# Designing a minibinder for a phosphoribulokinase/uridine kinase domain-containing protein

The target is a phosphoribulokinase/uridine kinase domain-containing protein from the Terrabacteria group.

Target sequence: MSDLHTVVDQILNVRSSVSAQRSVLTAITGIDGCGKGYMTTRIVNALQSIGVRAASINVDGWLNLPSRRFDPSNPAEHFYFHALRFDEMFRELVLPLRDSRSVRCEADYAEETATEYRRHMYEFADIDVIVLEGIYLLKGSFQNHYDLSYWIECTFETALERAISRAQEGLSQEETVRAYRTIYFPAQEIHLQRDNPKSTATLILNNDARLGWSVGAMSTNLRV

Starting binder sequence: MDLFDFFAIVFAGMTEENAEKFIRDQAEYHGEKNPEYSEDTLMSIFDKLLSSSSFSSLLRRRRR

Predicted structure:
């Protein structure tokens, strides 16, 4: 059975056992560049293909502005603590949606390099399954929100190669390498040490040929 | 981290307007407690960096 089928089966099993008045909340997480978005797309598409109303939410819409998430004196630790507006995201969007299957909320949104927010309307109705994707979702204080959580296993080397490949399409490779090596990966090391996310995930999904494929069809097709 | 390296990371893909606003916001957030983050200091560094052709090429010039 492929990893995708296993994940979908686990989601369907949980859906049949929880109250019909709420959504199943599933987290997809891993290091920067591990392929969370590709995995999320495949899960959502598979659920929708069998008539399950699934919605995806990307935590990147909840980034703090660059001036708040970057600090030159201790950039990795600062990024780990200050990258994202998690409390606002859970309180205003994710938990209301989970508890009621529907939400209409307006929230601040900024693209990664924007320095000002714009207002964005989130509207979801009659959602059976929420697929929340992003970094740091398995920080200790968040773990009890989820019915299911999946860690996308990927080495830093593979994730960096994928990030460099993306950068060749529009941005400097040198700056991408520097950002990952000096900020994003050291911040992930802090997360791994403080939060132990792999020990709390429902399942670890391999997305890296360097680690050896086990049911690898899902792993060979994943993208950052 | 060296401030030149830091700005190179942050500004890659930003418009010049966004980079300038980042600097003013950084000074507002940190400058009271850390003199090297004062607005005068950061803007002086920014102006110096903009005079460098290699650094100014990191900024987005309304690319789509």
């Amino acid at each position: 059975m492929s990893d995708l089928h296993t994940v979908v089966d686990q989601i369907l099993n949980v859906r049949s056992s929880v109250s019909a008045q709420r959504s199943v909340l599933t987290a997809i997480t891993g290091i920067d560049g591990c392929g969370k978005g590709y995995m999320t797309t495949r899960i959502v598409n598979a659920l929708q293909s069998i008539g399950v109303r699934a919605a995806s939410i990307n935590v990147d819409g909840w980034l703090n502005l660059p001036s708040r998430r970057f600090d030159p004196s201790n950039p990795a630790e600062h990024f780990y603590f200050h990258a994202l507006r998690f409390d606002e995201m859970f309180r205003e969007l994710v938990l209301p949606l989970r508890d009621s299957r529907s939400v209409r909320c307006e929230a601040d949104y900024a693209e990664e390099t924007a320095t000002e927010y714009r207002r964005h309307m989130y509207e979801f109705a009659d959602i059976d399954v929420i697929v929340l994707e992003g970094i740091y979702l398995l920080k200790g204080s968040f773990q009890n929100h989820y019915d299911l959580s999946y860690w996308i296993e990927c080495t830093f080397e593979t994730a960096l190669e994928r990030a460099i490949s993306r950068a060749q399409e529009g941005l400097s490779q040198e700056e991408t390498v520097r950002a990952y090596r000096t900020i994003y990966f050291p911040a992930q090391e802090i997360h791994l040490q403080r939060d132990n996310p792999k020990s709390t995930a429902t399942l670890i999904l391999n997305n890296d040929a360097r680690l050896g494929w086990s049911v690898g069809a899902m792993s060979t097709n994943l993208r950052v | 981290m060296d401030l030149f390296d830091f700005f190179a990371i942050v500004f890659a893909g930003m418009t010049e307007e966004n980079a300038e606003k980042f600097i003013r916001d950084q000074a507002e957030y940190h400058g009271e407690k850390n003199p090297e983050y004062s607005e005068d200091t950061l803007m002086s560094i920014f102006d110096k960096l903009l005079s460098s052709s290699s650094f100014s090429s990191l900024l987005r010039r309304r690319r789509r």

All structures and outcomes here are computed predictions, with no affinity measurements behind them.

## V10T and Y37E

With the starting binder as the template, what happens when Val10 and Tyr37 turn polar?

Result: The design is far inferior by the score, and no reliable binding pose emerges. In the template, Val10 in helix 1 rests on target Phe70, while loop residue Tyr37 covers target Pro72 and hydrogen-bonds to the Ser73 backbone. Both changes remove nonpolar surface, which this part of the target probably needs covered.

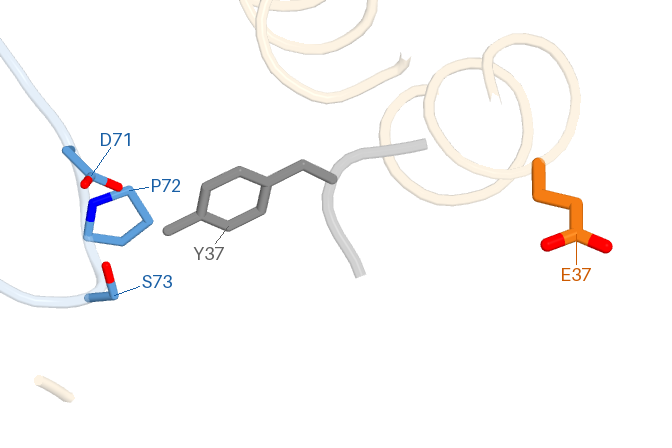
Y37E laid onto the earlier design's pose near target Asp71, Pro72 and Ser73, with the old side chain gray, the new one orange and target residues blue. Each close-up shows one of several predicted models, with close polar atoms joined by dashes; the text counts only contacts that most of the models share.

## F6L, I9Y and M14R

How does the binder take these three replacements in and just after helix 1?

Result: By the score it is far inferior, and its placement is uncertain. Binder Phe6 originally lies against target Phe70, Asp71 and Pro72, Ile9 against Arg178, Ala179 and Ile183, and Met14 against Pro66 and Thr113. A smaller side chain, a bulkier one and a new charge could each disturb this largely nonpolar fit.

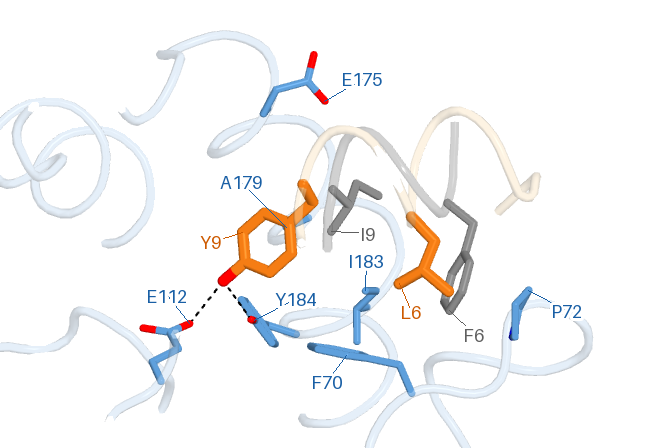
I9Y and F6L, with target residues including Phe70, Pro72, Ala179 and Ile183.

## I9R, Q26S and Y29H

What follows from arginine at binder position 9, with two smaller residues in helix 2?

Result: This design is far inferior by the score and finds no dependable pose. Arginine would bring positive charge to Ile9's spot beside target Arg178 and Ile183, a plausible mismatch. The binder also gives up Gln26, which hydrogen-bonds to the target's Phe70 backbone, and Tyr29, which leans on Arg68.

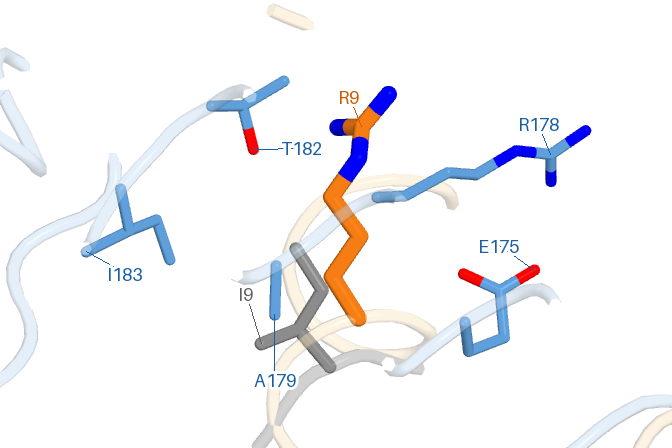
I9R among target Glu175, Arg178, Ala179, Thr182 and Ile183.

## D25F

What does an aromatic ring do in place of Asp25 in the binder's helix 2?

Result: This single change is far inferior by the score, leaving the complex poorly defined. Asp25 only grazes target Ser67 and Thr115, so lost contacts hardly explain it. The ring may be too bulky for this polar spot.

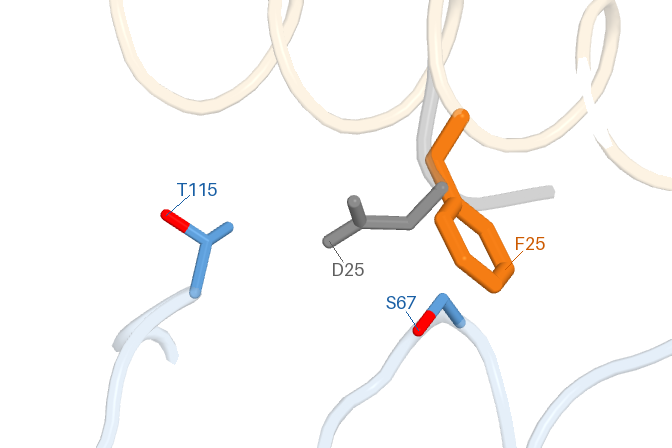
D25F beside target Ser67 and Thr115.

## N18D

How does an acid compare with the amide of binder Asn18, in helix 2?

Result: The design is superior by the score and becomes the template. Asp18 sits against target Thr115 and hydrogen-bonds to it, just as Asn18 does, while binder Met1 loses touch with target Thr182. The contacts show no obvious gain, though a carboxylate may accept the hydrogen bond more strongly.

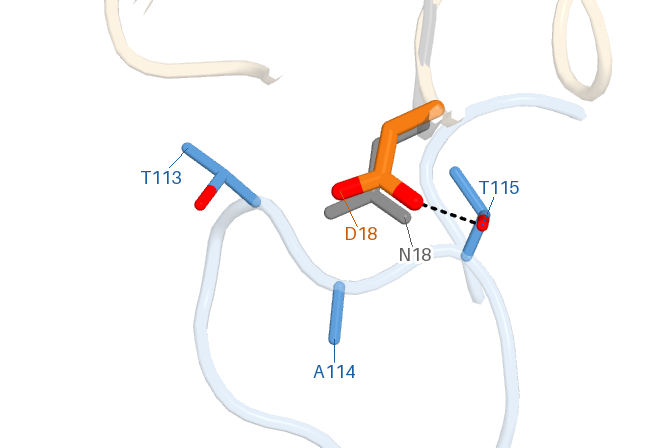
N18D near target Thr113, Ala114 and Thr115.

## A8R and D47R

What comes of adding arginines to the binder's helices 1 and 3?

Result: The pair is superior by the score, and both changes are carried forward. Like Ala8 before it, Arg8 lies against target Glu175, but it now offers that acid an opposite charge. Position 47 has no lasting target contact either way. Arg8 is the likelier contributor, although neither change is tested alone.

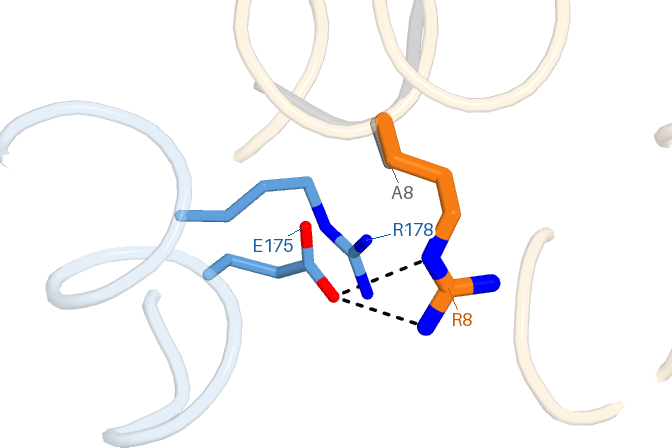
A8R near target Glu175 and Arg178.

## A12K and E32G

Do these two changes in the binder's loops matter?

Result: The design is about level by the score, so the template stays. Ala12 only brushes target Thr113 and Leu171, whereas the longer Lys12 reaches Ser172. Position 32 stays clear of the target as either residue. The added contact brings no evident benefit in this pairing.

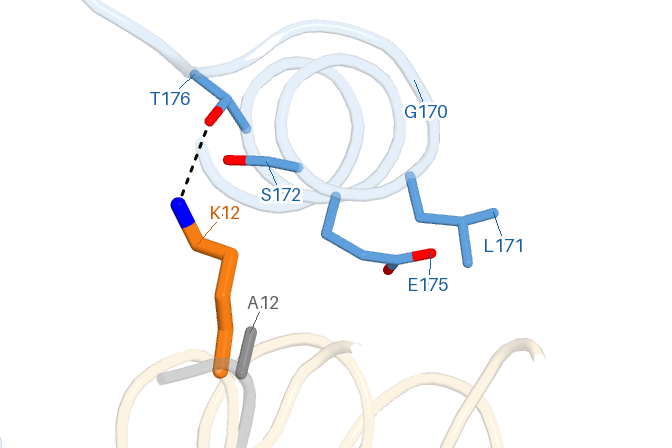
A12K near target Leu171, Ser172, Glu175 and Thr176.

## R8W and Q26D

How does the binder fare with tryptophan in helix 1 and aspartate in helix 2?

Result: It is far inferior by the score. Trp8 still touches target Glu175 but lacks arginine's complementary charge. Asp26 gives up Gln26's hydrogen bond to the target's Phe70 backbone and sits near Asp71, where the like charges probably repel. New packing by binder Phe22 on target Phe70, and by His30 on Asp71, does not compensate.

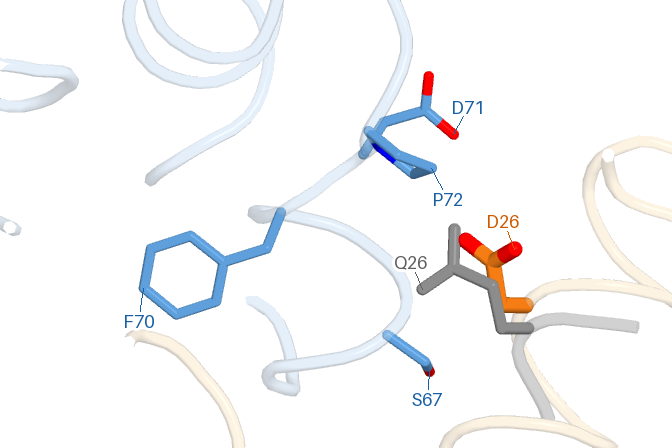
Q26D near target Ser67, Phe70, Asp71 and Pro72.

## R8N, D18E and L58F

What happens when binder position 8 shrinks while positions 18 and 58 grow?

Result: The score marks this design as far inferior. Asn8 scarcely reaches target Glu175, against which Arg8 rests. Glu18 stays on target Thr115 but loses the hydrogen bond, perhaps through its extra length, and binder Lys21 stops packing there. Phe58 in helix 4 meets Glu175 as leucine does, so the losses at 8 and 18 seem the likelier causes.

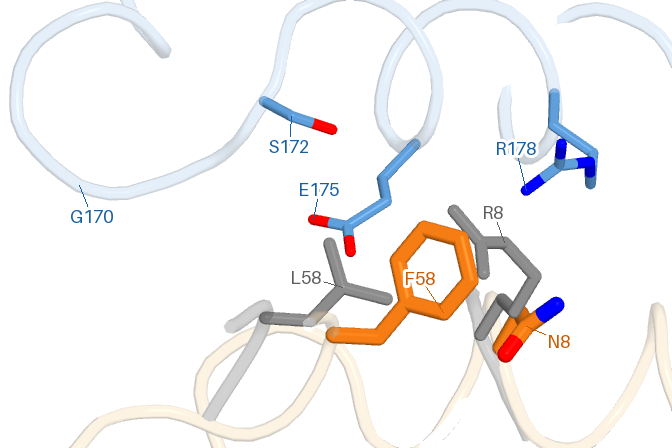
L58F and R8N near target Gly170, Ser172, Glu175 and Arg178.

## A12K, Q26L and Y29K

What if the binder takes Lys12 together with leucine and lysine in helix 2?

Result: The combination is superior by the score and becomes the template. Lys12 now hydrogen-bonds to target Thr176. Leu26 trades a bond to the target's Phe70 backbone for nonpolar packing on Pro72. Tyr29, by this stage only skimming target His78, gives way to a lysine that forms a salt bridge with Asp71.

Binder Met14, Phe22 and His30 also gain packing on target Thr115, Phe70 and Asp71 respectively, while Lys21 loses it on Thr115 and Glu116. Covering the proline and pairing the acid both make chemical sense, but this design cannot apportion the credit.

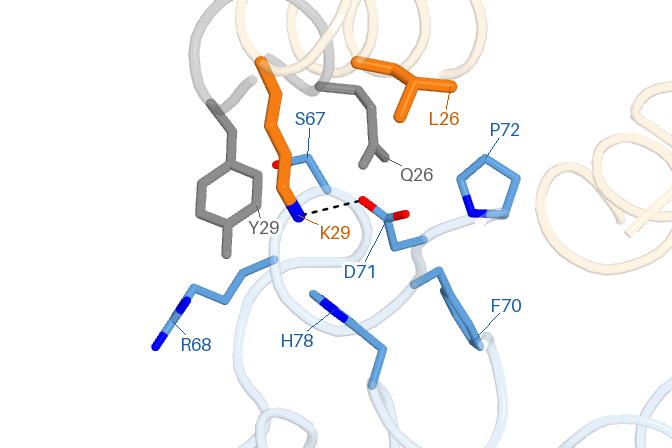
Q26L and Y29K, with target residues including Phe70, Asp71, Pro72 and His78.

## M1W, K12S and H30N

How does a bulkier first residue work alongside smaller ones at binder positions 12 and 30?

Result: By the score, the design is far inferior. Like Met1, Trp1 bonds to the target's Pro72 backbone and touches Pro75 and Ile183, and it adds Thr182. However, Ser12 loses the hydrogen bond to target Thr176, and Asn30 hardly reaches Asp71, which His30 bonds to and rests against. These polar losses may outweigh the extra packing.

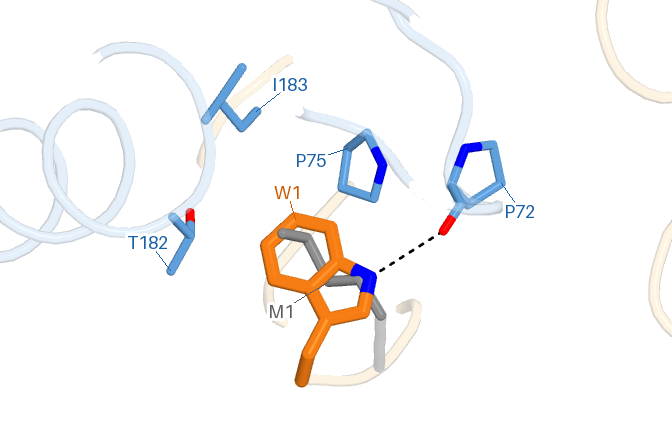
M1W near target Pro72, Pro75, Thr182 and Ile183.

## D5T, M14K and L58M

What follows when the binder drops an acid from helix 1, gains a loop lysine and takes methionine in helix 4?

Result: The design is inferior by the score. Thr5 still touches target Arg178 but cannot keep Asp5's salt bridge. Lys14 contacts target Thr113 and Thr115, leaving the Pro66 that Met14 covers. Met58 stays on target Glu175, and binder Lys12 picks up Ser172. The lost charge pair and proline contact are both plausible costs.

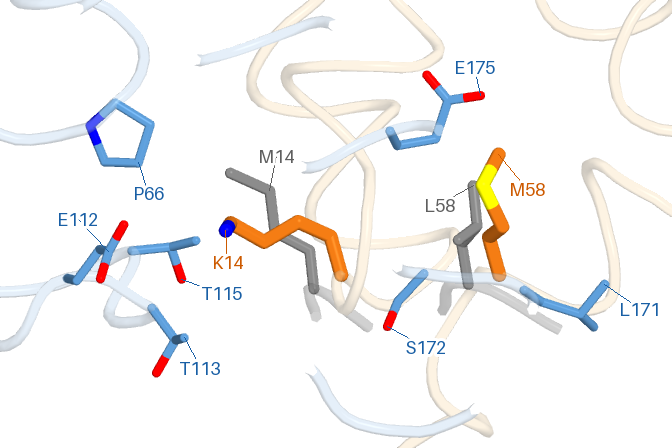
M14K and L58M, with target residues including Pro66, Thr113, Thr115 and Glu175.

## F6V

How does valine compare with the ring of binder Phe6 in helix 1?

Result: The two are roughly equal by the score, and the template keeps Phe6. Val6 leaves target Phe70 and Asp71, keeps Pro72 and adds Pro75. Its neighbours seem to compensate: binder Phe7 meets target Pro72, Arg8 meets Arg178 and Ile9 meets Phe70. Meanwhile binder Met1 and Leu3 lose their hold on Pro72, and Met1 leaves Ile183. A ring is apparently not essential here.

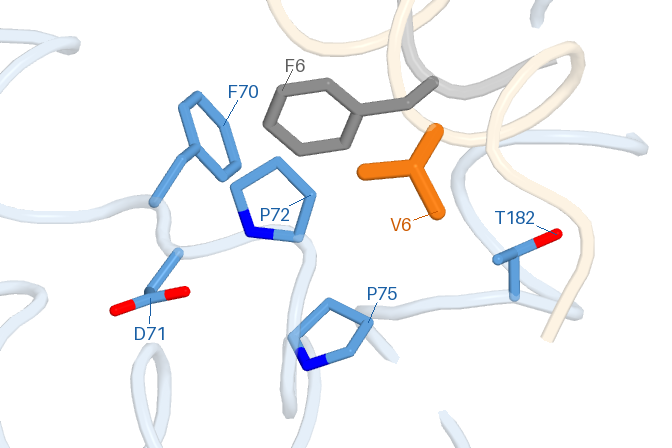
F6V near target Phe70, Asp71, Pro72, Pro75 and Thr182.

## F6L, R8A and L26G

What is the effect of trimming three of the binder's interface side chains at once?

Result: The design is far inferior by the score, with no trustworthy pose. It removes Phe6's ring from target Phe70, Asp71 and Pro72, Arg8's charge from Glu175, and Leu26's side chain from Pro72. Glycine may also loosen helix 2. Since valine is tolerated at position 6, the missing ring alone is an unlikely explanation.

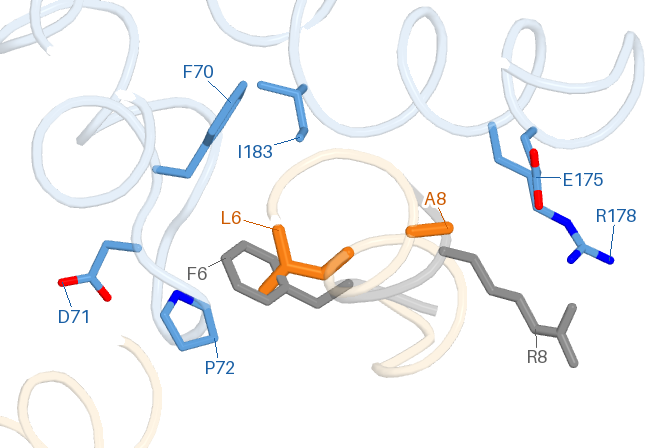
F6L and R8A, with target residues including Phe70, Pro72, Glu175 and Arg178.

## L26Q

What happens if binder position 26 alone returns to glutamine?

Result: The reversal is inferior by the score. Gln26 regains its hydrogen bond to the target's Phe70 backbone but gives up leucine's packing on Pro72. Binder Lys29 gains a bond to the target's Ser67 backbone, and Met1 loses its backbone bond to Pro72. This isolates leucine as the better residue in this template, probably because it covers the proline ring.

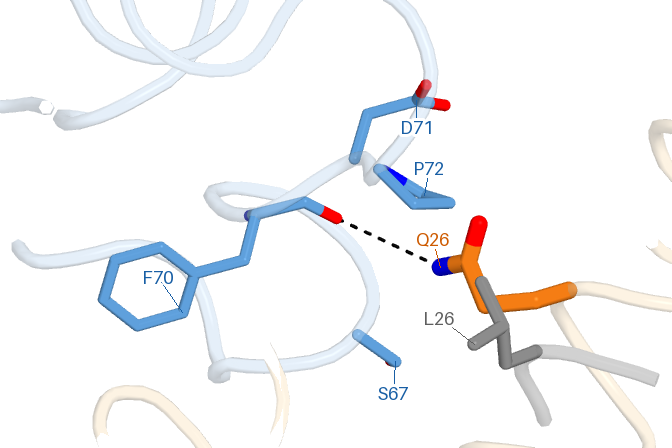
L26Q near target Ser67, Phe70, Asp71 and Pro72.

## F6N, M14Q and D18H

How does the binder respond to amides at positions 6 and 14 and histidine at 18?

Result: It comes out far inferior by the score, and its position on the target is unresolved. Polar groups replace Phe6 over target Phe70 and Pro72, and Met14 over Pro66. Histidine displaces the aspartate that bonds to target Thr115. Any of these could contribute; unlike valine, asparagine at 6 sacrifices nonpolar character as well as size.

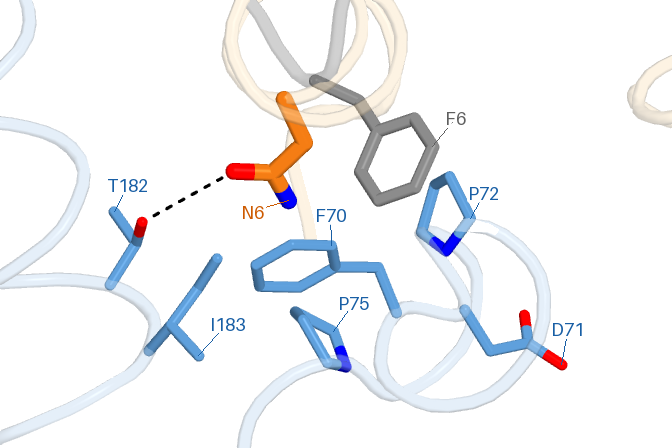
F6N, with target residues including Phe70, Asp71, Pro72 and Pro75.

## K12S, F22H and S54I

What results from a shorter loop residue, a more polar ring in helix 2 and isoleucine in helix 4?

Result: This design ranks as inferior by the score. Binder Ser12 again lacks the bond to target Thr176. His22 keeps Phe22's contacts with target Pro66 and Ser67 but loses Phe70, suggesting that the larger, nonpolar ring fits better. Position 54 makes no stable target contact as either residue, and binder Met1 gains packing on target Pro72.

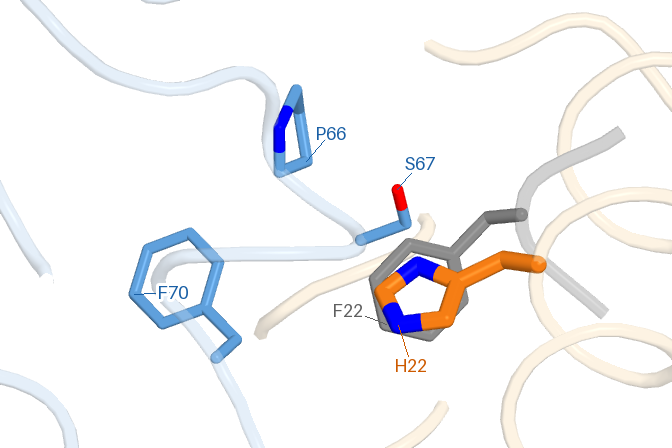
F22H beside target Pro66, Ser67 and Phe70.

## G31K, D40E and F46Y

What do changes away from the interface do, one in a binder loop and two in helix 3?

Result: The design is superior by the score and becomes the template. None of these positions holds a steady target contact before or after. Elsewhere, binder Lys21 gains a hydrogen bond to the target's Thr115 backbone, and Lys29 gains bonds to the Ser67 and Phe70 backbones, while Met14 leaves Thr115. The effect is presumably indirect, perhaps through the placement of helix 2.

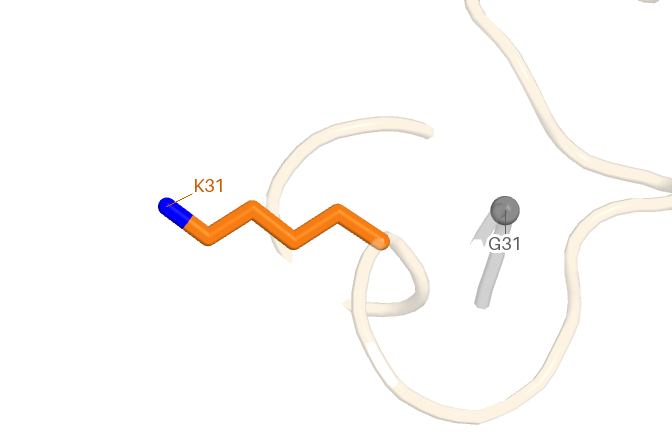
G31K, with no target residue close enough to be drawn.

## The best design

This last template is the best overall, far superior to the start by the score, with a confidently predicted interface. It carries A8R, A12K, N18D, Q26L, Y29K, G31K, D40E, F46Y and D47R.

Final binder sequence: MDLFDFFRIVFKGMTEEDAEKFIRDLAEKHKEKNPEYSEETLMSIYRKLLSSSSFSSLLRRRRR

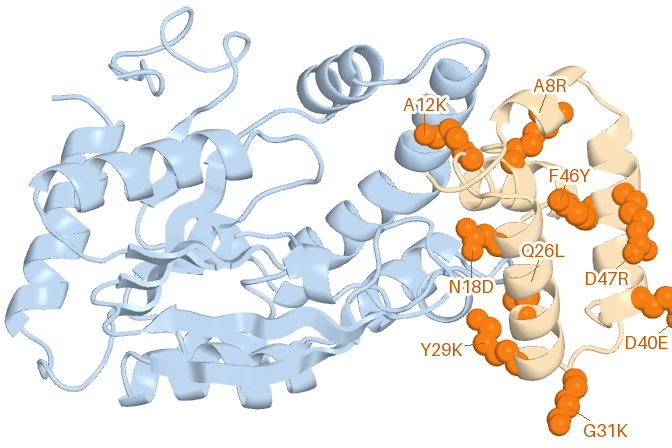
The whole final complex, with the target pale blue, the binder pale orange and side chains that differ from the start as orange spheres.

## What does this target want from a binder?

The predictions favor nonpolar cover for the target's Pro66, Phe70, Pro72 and Ile183. Binder Met1, Leu3, Phe6, Ile9, Val10, Met14, Phe22, Leu26 and Tyr37 supply it, with Leu58 resting on target Leu171 and Glu175. Leucine beats glutamine at 26 in a direct comparison, and position 6 tolerates valine.

Around this core, they favor matched charges: binder Asp5 with target Arg178, Arg8 with Glu175, and Lys29 with Asp71. Binder Asp18 and Lys21 hydrogen-bond to target Thr115, and His30 to Asp71. The case for Lys12 is weaker, since its bond to target Thr176 is absent from the final interface.

The predictions argue against phenylalanine at binder position 25. Less certainly, because these changes come in groups, they also disfavor an acid at 26 beside target Asp71, polar replacements in the nonpolar core, and removing the charges at 5 and 8.